A tyrosine on one of the target's loops lies in the crook of this binder, where both helices and the turn between them reach it. The target is a tail assembly chaperone from an unclassified Caudoviricetes phage, possibly just one domain of it, and the binder is a 70-residue minibinder. Every structure and every shift in binding described here comes from computation, not experiment.

Target sequence: MTATLTTLIAQLNEEIPLNDEPITEAEAISDGFPETGDKAKPFLPGRNVSDETFIAALRGAVAAKPNFIYEPSPVLDDSGEPEIGYLTGEPLKQCTYLKKDGLTGDCGVGVALIASGVNPEWLKHREGGSAYSLMQQLGYSRPTLLFADSFQSDQDTGVSWAQALADAEHKLGNATS

Starting binder: MSEKEKIKEELEEEIYKADIVYYAVKDRVFNIEKRGKYSSKDKENLEKLAKIIESLEEKIKELEEKIEKL

Predicted starting complex, target first:
């Protein structure tokens, strides 16, 4: 008998309460885990979610630097040493969507989101989150979520941007057919 | 709409719901790990979350296989 999504959410809430409130299916769909105090709108004035704009922006970023190998930023403790993932035993790393100026896209997904008119003030509070989750919150369609997730995963494991895009395009073609 | 198309849409919706939870749980794991100092409760929680992630991966794979067999 296969576990249902409802059963898995119930198991999560029963076994692993990270706060006093249980996670509902609606919360898992809506925002994932809450952000503190952020009031910024997701898109700059006059901009709105567009699958086509995001995809074109990522293609453009790759076309400019096809052989680029992105190096994700290490997550550092207060002493400047790498944090170690408990489950993997490996140093934690993350795609940084924004450069240190807090305005310019850094990883390929970040470049594409900024080009798409995503508000950098909104985005900076979502560093460390997956592209899938934050782009779902922005209202991107599922094929675009899979496209961005594929690109991010390849990029963050040392795959060149050209190959990461080719793999992501394959995922996009499968999801839209 | 054919019966196969209807079943496919239902399976795809179920996968979508599972994906949302899957990535939310993975983000929760990353947020705990990012803090660095793990209480014994945090370690216990991380191991339970790992099992839930495996169950979600299994469920998603099963749903994808059902679509392939249509």
């Amino acid at each position: 008998m296969t576990a249902t999504l409802t059963t898995l959410i119930a198991q999560l809430n029963e076994e692993i309460p990270l706060n006093d409130e249980p996670i509902t299916e609606a919360e898992a769909i809506s925002d994932g885990f809450p952000e503190t105090g952020d009031k910024a709108k997701p898109f700059l004035p006059g901009r709105n979610v567009s699958d086509e704009t995001f995809i074109a922006a990522l293609r453009g970023a790759v076309a400019a630097k096809p052989n680029f190998i992105y190096e994700p930023s290490p997550v550092l403790d207060d002493s400047g040493e790498p944090e170690i993932g408990y489950l993997t035993g490996e140093p934690l790393k993350q795609c940084t969507y924004l450069k240190k100026d807090g305005l310019t896209g850094d990883c390929g997904v970040g470049v594409a989101l900024i080009a798409s008119g995503v508000n950098p003030e909104w985005l900076k509070h979502r560093e460390g989150g997956s592209a899938y989750s934050l782009m779902q919150q922005l209202g991107y369609s599922r094929p675009t979520l899979l496209f961005a997730d594929s690109f991010q995963s390849d990029q963050d494991t040392g795959v060149s941007w050209a190959q990461a895009l080719a793999d992501a395009e394959h995922k996009l073609g499968n999801a839209t057919s | 709409m054919s019966e196969k198309e209807k079943i496919k849409e239902e399976l795809e919706e179920e996968i979508y719901k599972a994906d949302i939870v899957y990535y939310a749980v993975k983000d929760r794991v990353f947020n705990i790990e990012k803090r660095g100092k793990y209480s014994s409760k945090d370690k216990e929680n991380l191991e339970k979350l790992a099992k839930i992630i495996e169950s979600l991966e299994e469920k998603i794979k099963e749903l994808e296989e059902k679509i392939e067999k249509l």

That tyrosine is the target's Y86. The binder's first helix also runs past the target's Y132, Q136 and R142, and a loop containing G128 and G129. Each variant is built on the best design so far, called the reference, and compared with it.

K to E at position 34 of the binder gives a far worse predicted binder. K34, on the first helix, only grazes the target's V75, E83, L92, Q94 and E127, yet the variant cannot be placed reliably on the target. Putting a negative charge near two glutamates may be the trouble. K34 stays.

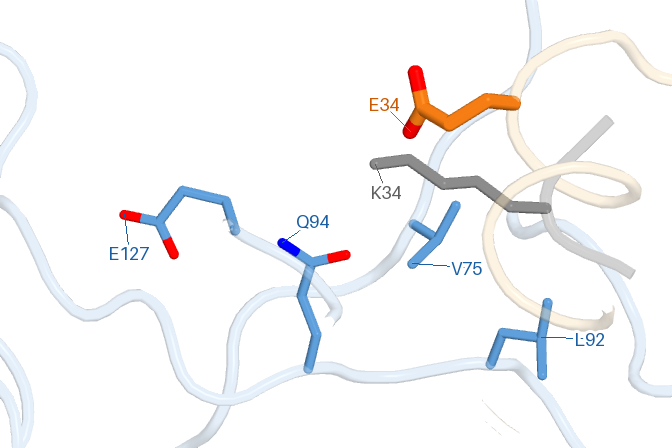
K to E at position 34, overlaid on the earlier pose, with the old side chain gray, the new one orange and the target's V75, L92, Q94 and E127 blue. Only one of the repeated predictions is pictured each time, with dashes for its possible hydrogen bonds; some don't hold up in repeat predictions, and the text doesn't count them.

The variant with E to D at position 47 is predicted to bind more favorably than the reference. Both residues rest against the target's Y86 from the second helix and hydrogen bond to it. The contacts alone don't explain the gain, though a shorter, less flexible side chain may hold the same bond at lower cost. This becomes the reference.

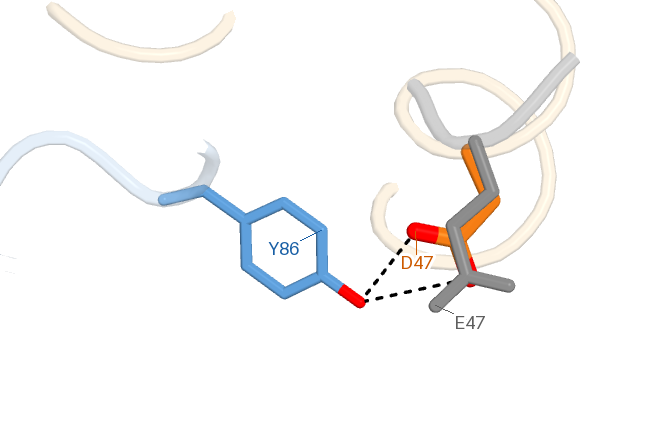
E to D at position 47, beside the target's Y86.

With R to K at position 28, binding is expected to deteriorate sharply. R28, on the first helix, brushes the target's I16, I23 and F33. The lysine settles against the target's L18 instead, and the binder's K17 picks up the target's E25. Nothing here accounts for so large a loss, and R28 is kept.

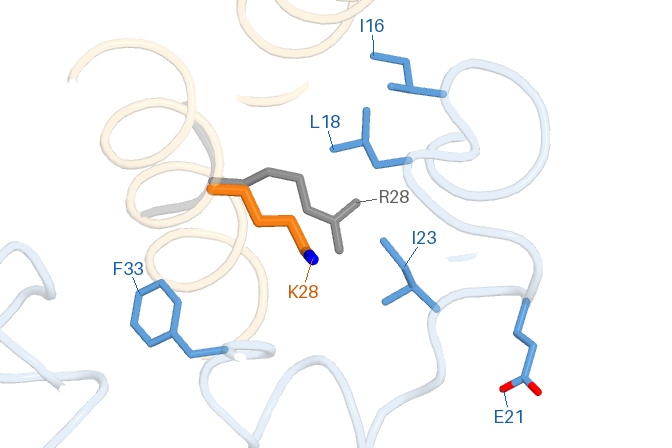
R to K at position 28, with the target's I16, L18, E21, I23 and F33.

The next change is K to F at position 37, and the predicted result is weaker binding. From the turn between the helices, K37 forms a salt bridge with the target's D78. Phenylalanine has no charge to offer and finds no lasting partner, which likely explains the drop. The lysine remains.

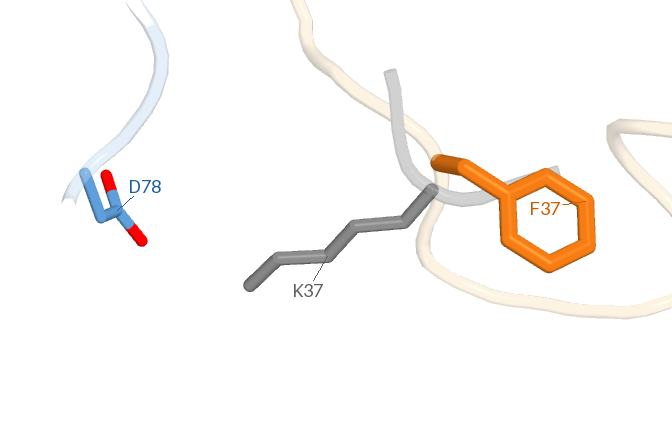
K to F at position 37, near the target's D78.

D to Y at position 47 makes a much poorer binder in the model. The reference has the aspartate hydrogen bonded to the target's Y86, while the variant has no dependable binding arrangement. Tyrosine can hydrogen bond too, but its large, neutral ring seems a poor substitute for a carboxylate.

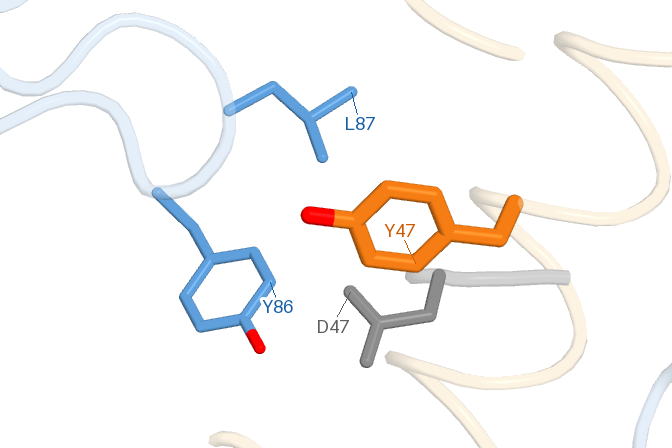
D to Y at position 47, overlaid on the earlier pose, with the target's Y86 and L87.

The variant with D to V at position 47 is computed to bind far less favorably than the reference. Again the model cannot settle on a complex. Valine is small, so bulk alone is an unlikely explanation. All the residues tried here fit the idea that the target's Y86 prefers an acidic partner, ideally a short one. D47 stays.

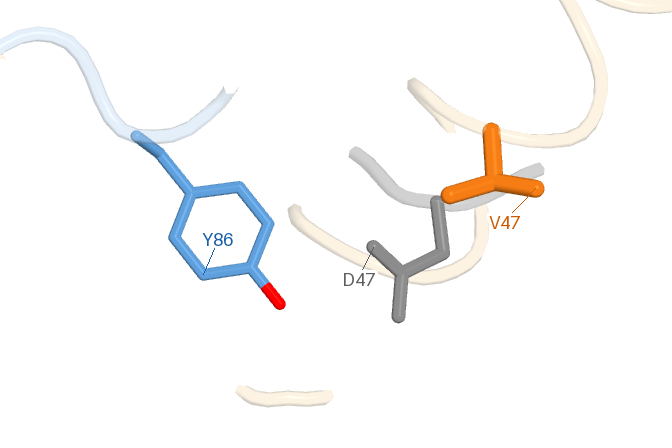
D to V at position 47, next to the target's Y86.

For I to E at position 15, predicted binding falls steeply. I15, on the first helix, just skims the target's R142, and the glutamate forms no salt bridge or other stable contact. The binder shifts: its Y22 and V25 move onto the target's L5, while its K17, V21 and F30 lose the target's L5, I9 and V75, respectively. Perhaps the isoleucine matters for the binder's own structure. It is retained.

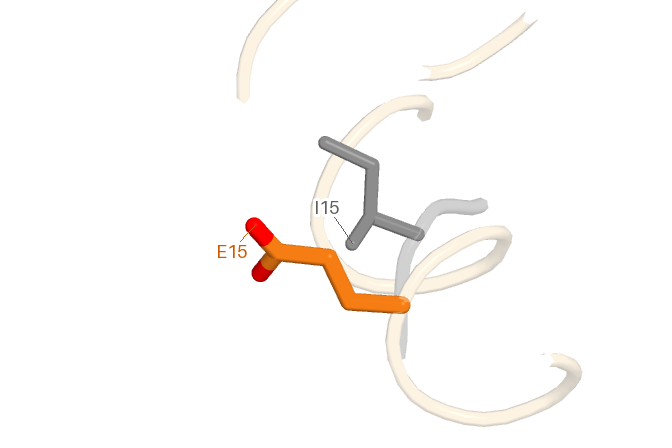
I to E at position 15, with the old binder overlaid on the new pose and no target residue close enough to draw.

Two changes come together, D to S at position 19 and K to Y at position 34, and the modelled effect is severe impairment. In the reference, D19 hydrogen bonds to the target's Y132 and pairs with its R142, while K34 makes only glancing contacts. The variant has no trustworthy placement. Losing either charge could be responsible, and neither change is kept.

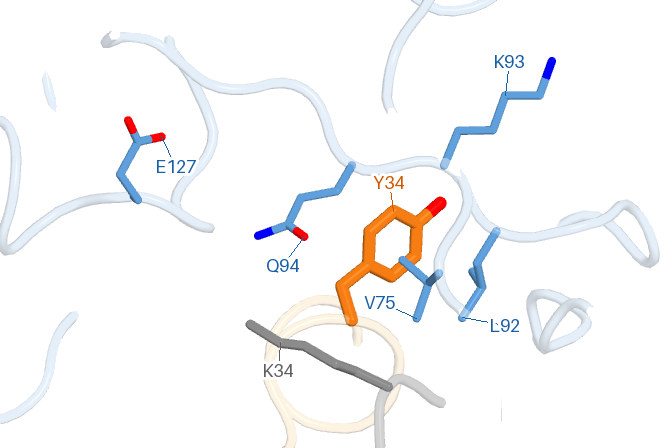
K to Y at position 34, with the target's V75, L92, K93, Q94 and E127.

Y to W at position 16, with N to V at position 45, yields a far worse predicted binder. Y16 lies against the target's R142, and N45, on the second helix, lightly touches the target's E15 and P17. The variant's position on the target is uncertain. The larger ring might crowd the interface, but the two changes cannot be separated, and both are dropped.

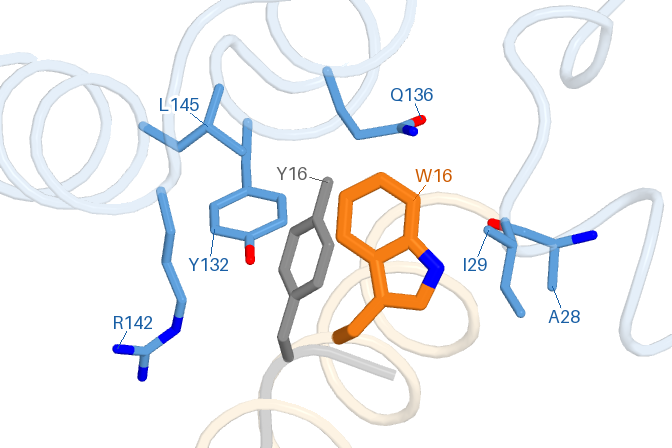
Y to W at position 16, overlaid on the earlier pose, with the target's A28, I29, Y132, Q136, R142 and L145.

The variant with V to N at position 29 is predicted to bind much less favorably than the reference. V29, on the first helix, makes slight contact with the target's L87, and with asparagine no convincing complex emerges. A polar amide is plausibly unwelcome in this leucine-lined spot. V29 stays.

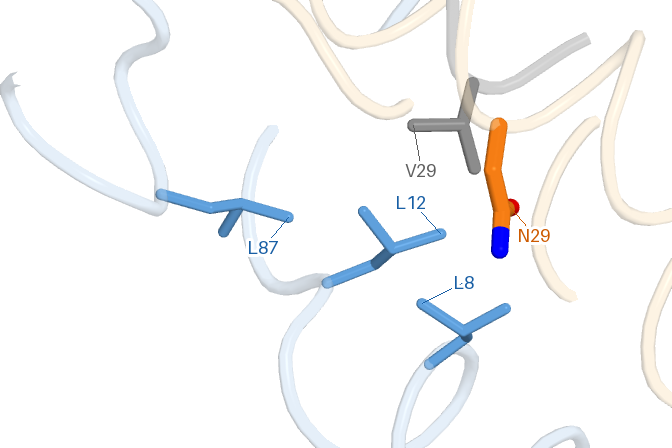
V to N at position 29, among the target's L8, L12 and L87.

With E to I at position 10 and N to F at position 31, binding is expected to improve. Both sit on the first helix. Position 10 has no consistent contact with the target before or after. N31 has none either, but F31 lies against the target's E127, G128 and G129, where glycines leave backbone exposed for a flat ring to cover. The binder's K34 also gains contact with the target's V75 and a hydrogen bond to Q94, while the binder's F30 loses V75. The new ring is a tempting explanation, but neither change is tested alone. Both enter the reference.

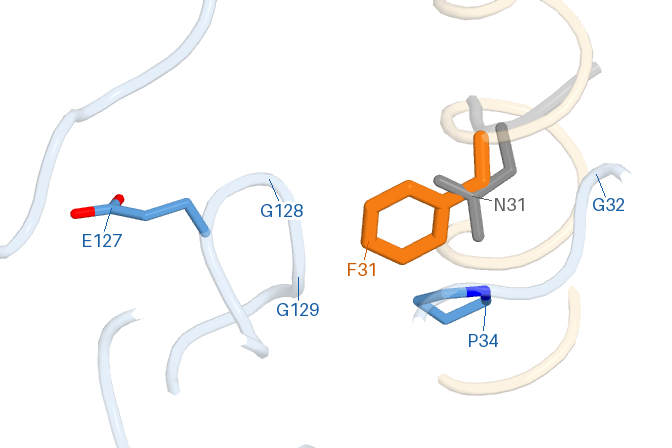
N to F at position 31, with the target's G32, P34, E127, G128 and G129.

The binder is next changed by D to E at position 19, which is predicted to enhance binding. In the current reference, D19 merely rests on the target's Y132, without the polar bonds seen earlier. E19 restores both the hydrogen bond to Y132 and the salt bridge to R142, and the binder's Y16 gains contact with the target's Q136. The extra carbon probably brings the carboxylate within easier reach of both partners. This is the new reference.

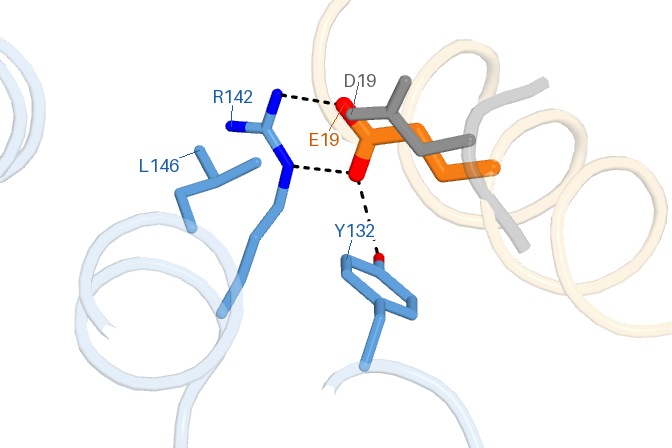
D to E at position 19, with the target's Y132, R142 and L146.

Y to H at position 23 leaves predicted binding about the same. Y23, on the first helix, lies against the target's Y132 and D149 and hydrogen bonds to the latter. Histidine keeps only the Y132 contact, while small gains appear elsewhere, including the binder's I52 against the target's L12. The bond to D149 looks dispensable, but with no advantage to the change, Y23 stays.

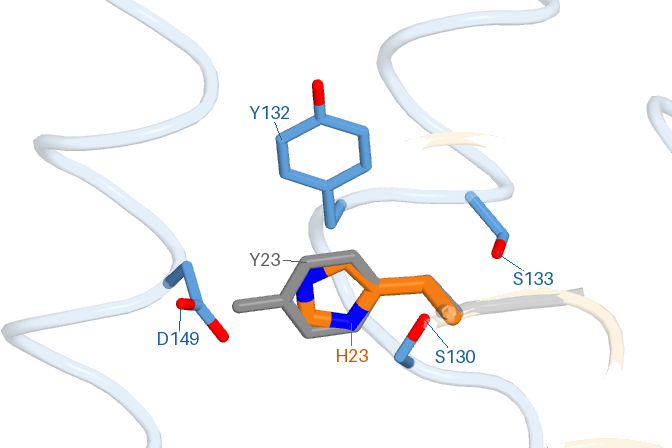
Y to H at position 23, with the target's S130, Y132, S133 and D149.

The variant with I to D at position 20 is computed to bind far less favorably. I20, on the first helix, leans on the target's Q136. The aspartate looks well connected, touching the target's I29, hydrogen bonding to Y132 and Q136 and pairing with R142. But the binder moves, its E19 loses the bond to Y132, and its Y16 leaves Q136. The new acid may be competing with E19 while giving up a nonpolar surface, and contacts gained farther along the helix do not compensate. I20 is kept.

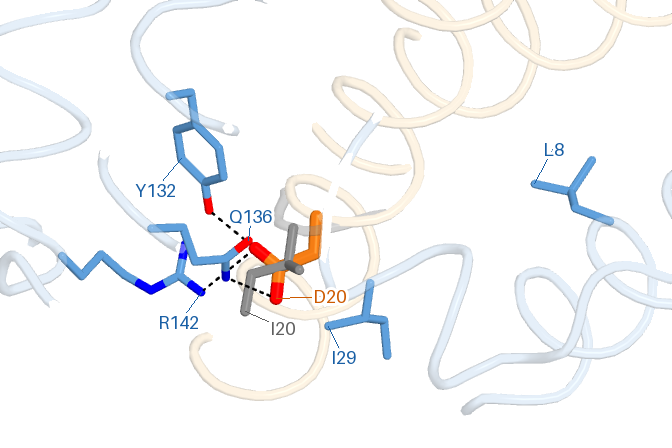
I to D at position 20, with the target's L8, I29, Y132, Q136 and R142.

For F to M at position 30, modelled binding holds roughly steady. F30, on the first helix, nestles against the target's V75, L92, Q94 and G128. Methionine keeps all but V75, and the binder's R28 gains a salt bridge to the target's D31. A large nonpolar side chain appears to suffice, with or without a ring. The reference keeps F30.

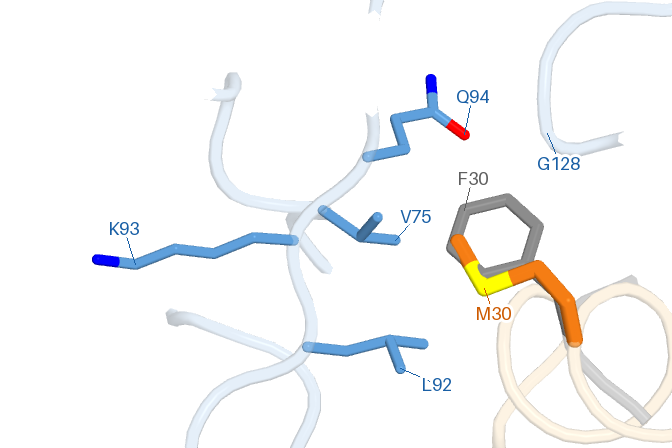
F to M at position 30, with the target's V75, L92, K93, Q94 and G128.

Y to H at position 23 returns alongside K to Q at position 66, with no net effect predicted. Histidine again holds the target's Y132 and loses D149, and the binder's D27 now touches the target's F33. Position 66, near the end of the second helix, has no consistent contact with the target with either residue. Neither change is adopted.

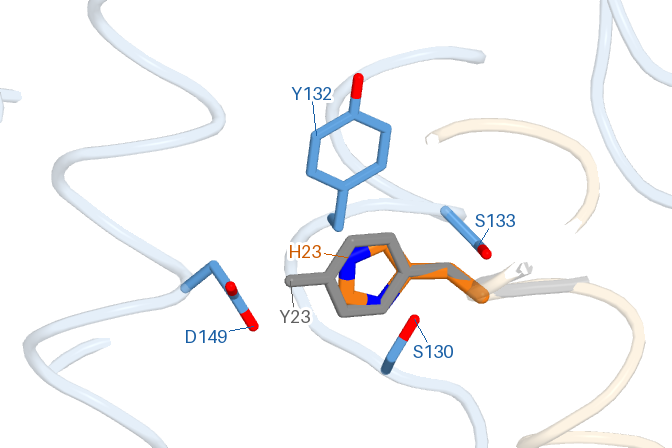
Y to H at position 23 in the paired variant, with the target's S130, Y132, S133 and D149.

The best design overall carries E to I at position 10, D to E at position 19, N to F at position 31 and E to D at position 47. It is predicted to bind far better than the starting design, with a confidently modelled interface.

Final binder: MSEKEKIKEILEEEIYKAEIVYYAVKDRVFFIEKRGKYSSKDKENLDKLAKIIESLEEKIKELEEKIEKL

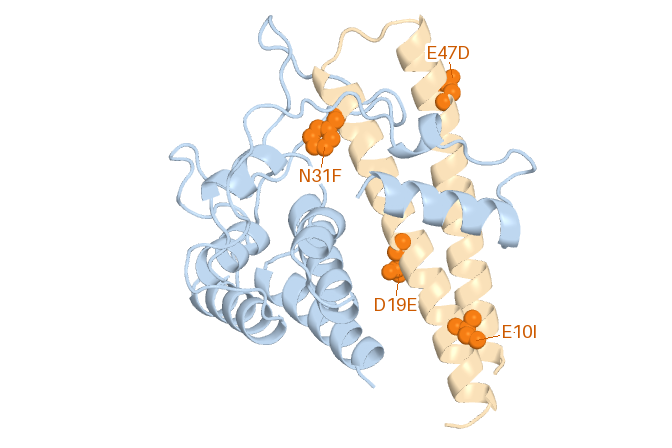
The whole final complex, with the target pale blue, the binder pale orange and the side chains that differ from the start as orange spheres.

The predictions favor a binder that surrounds the target's Y86, with a short acid at position 47 bonding to it, Y38, K43 and L46 alongside, and E33 bonding to the loop's backbone. At the target's Y132 and R142, they favor a longer acid at position 19, flanked by Y16 and a nonpolar residue at position 20. The binder's D27 bonds to the target's S130 and S133 and its V21 covers L5 and I9, though neither is varied. Position 30 takes phenylalanine or methionine, position 23 takes tyrosine or histidine, and phenylalanine at 31 fits the glycine loop, with its benefit seen only alongside I10.

The models also favor keeping R28 and the lysines at 34 and 37, which sit near acidic target residues. They disfavor tyrosine or valine at 47, a charge reversal at 34, and acidic or amide replacements for the nonpolar I15, I20 and V29, even where the original residue hardly seems to touch the target.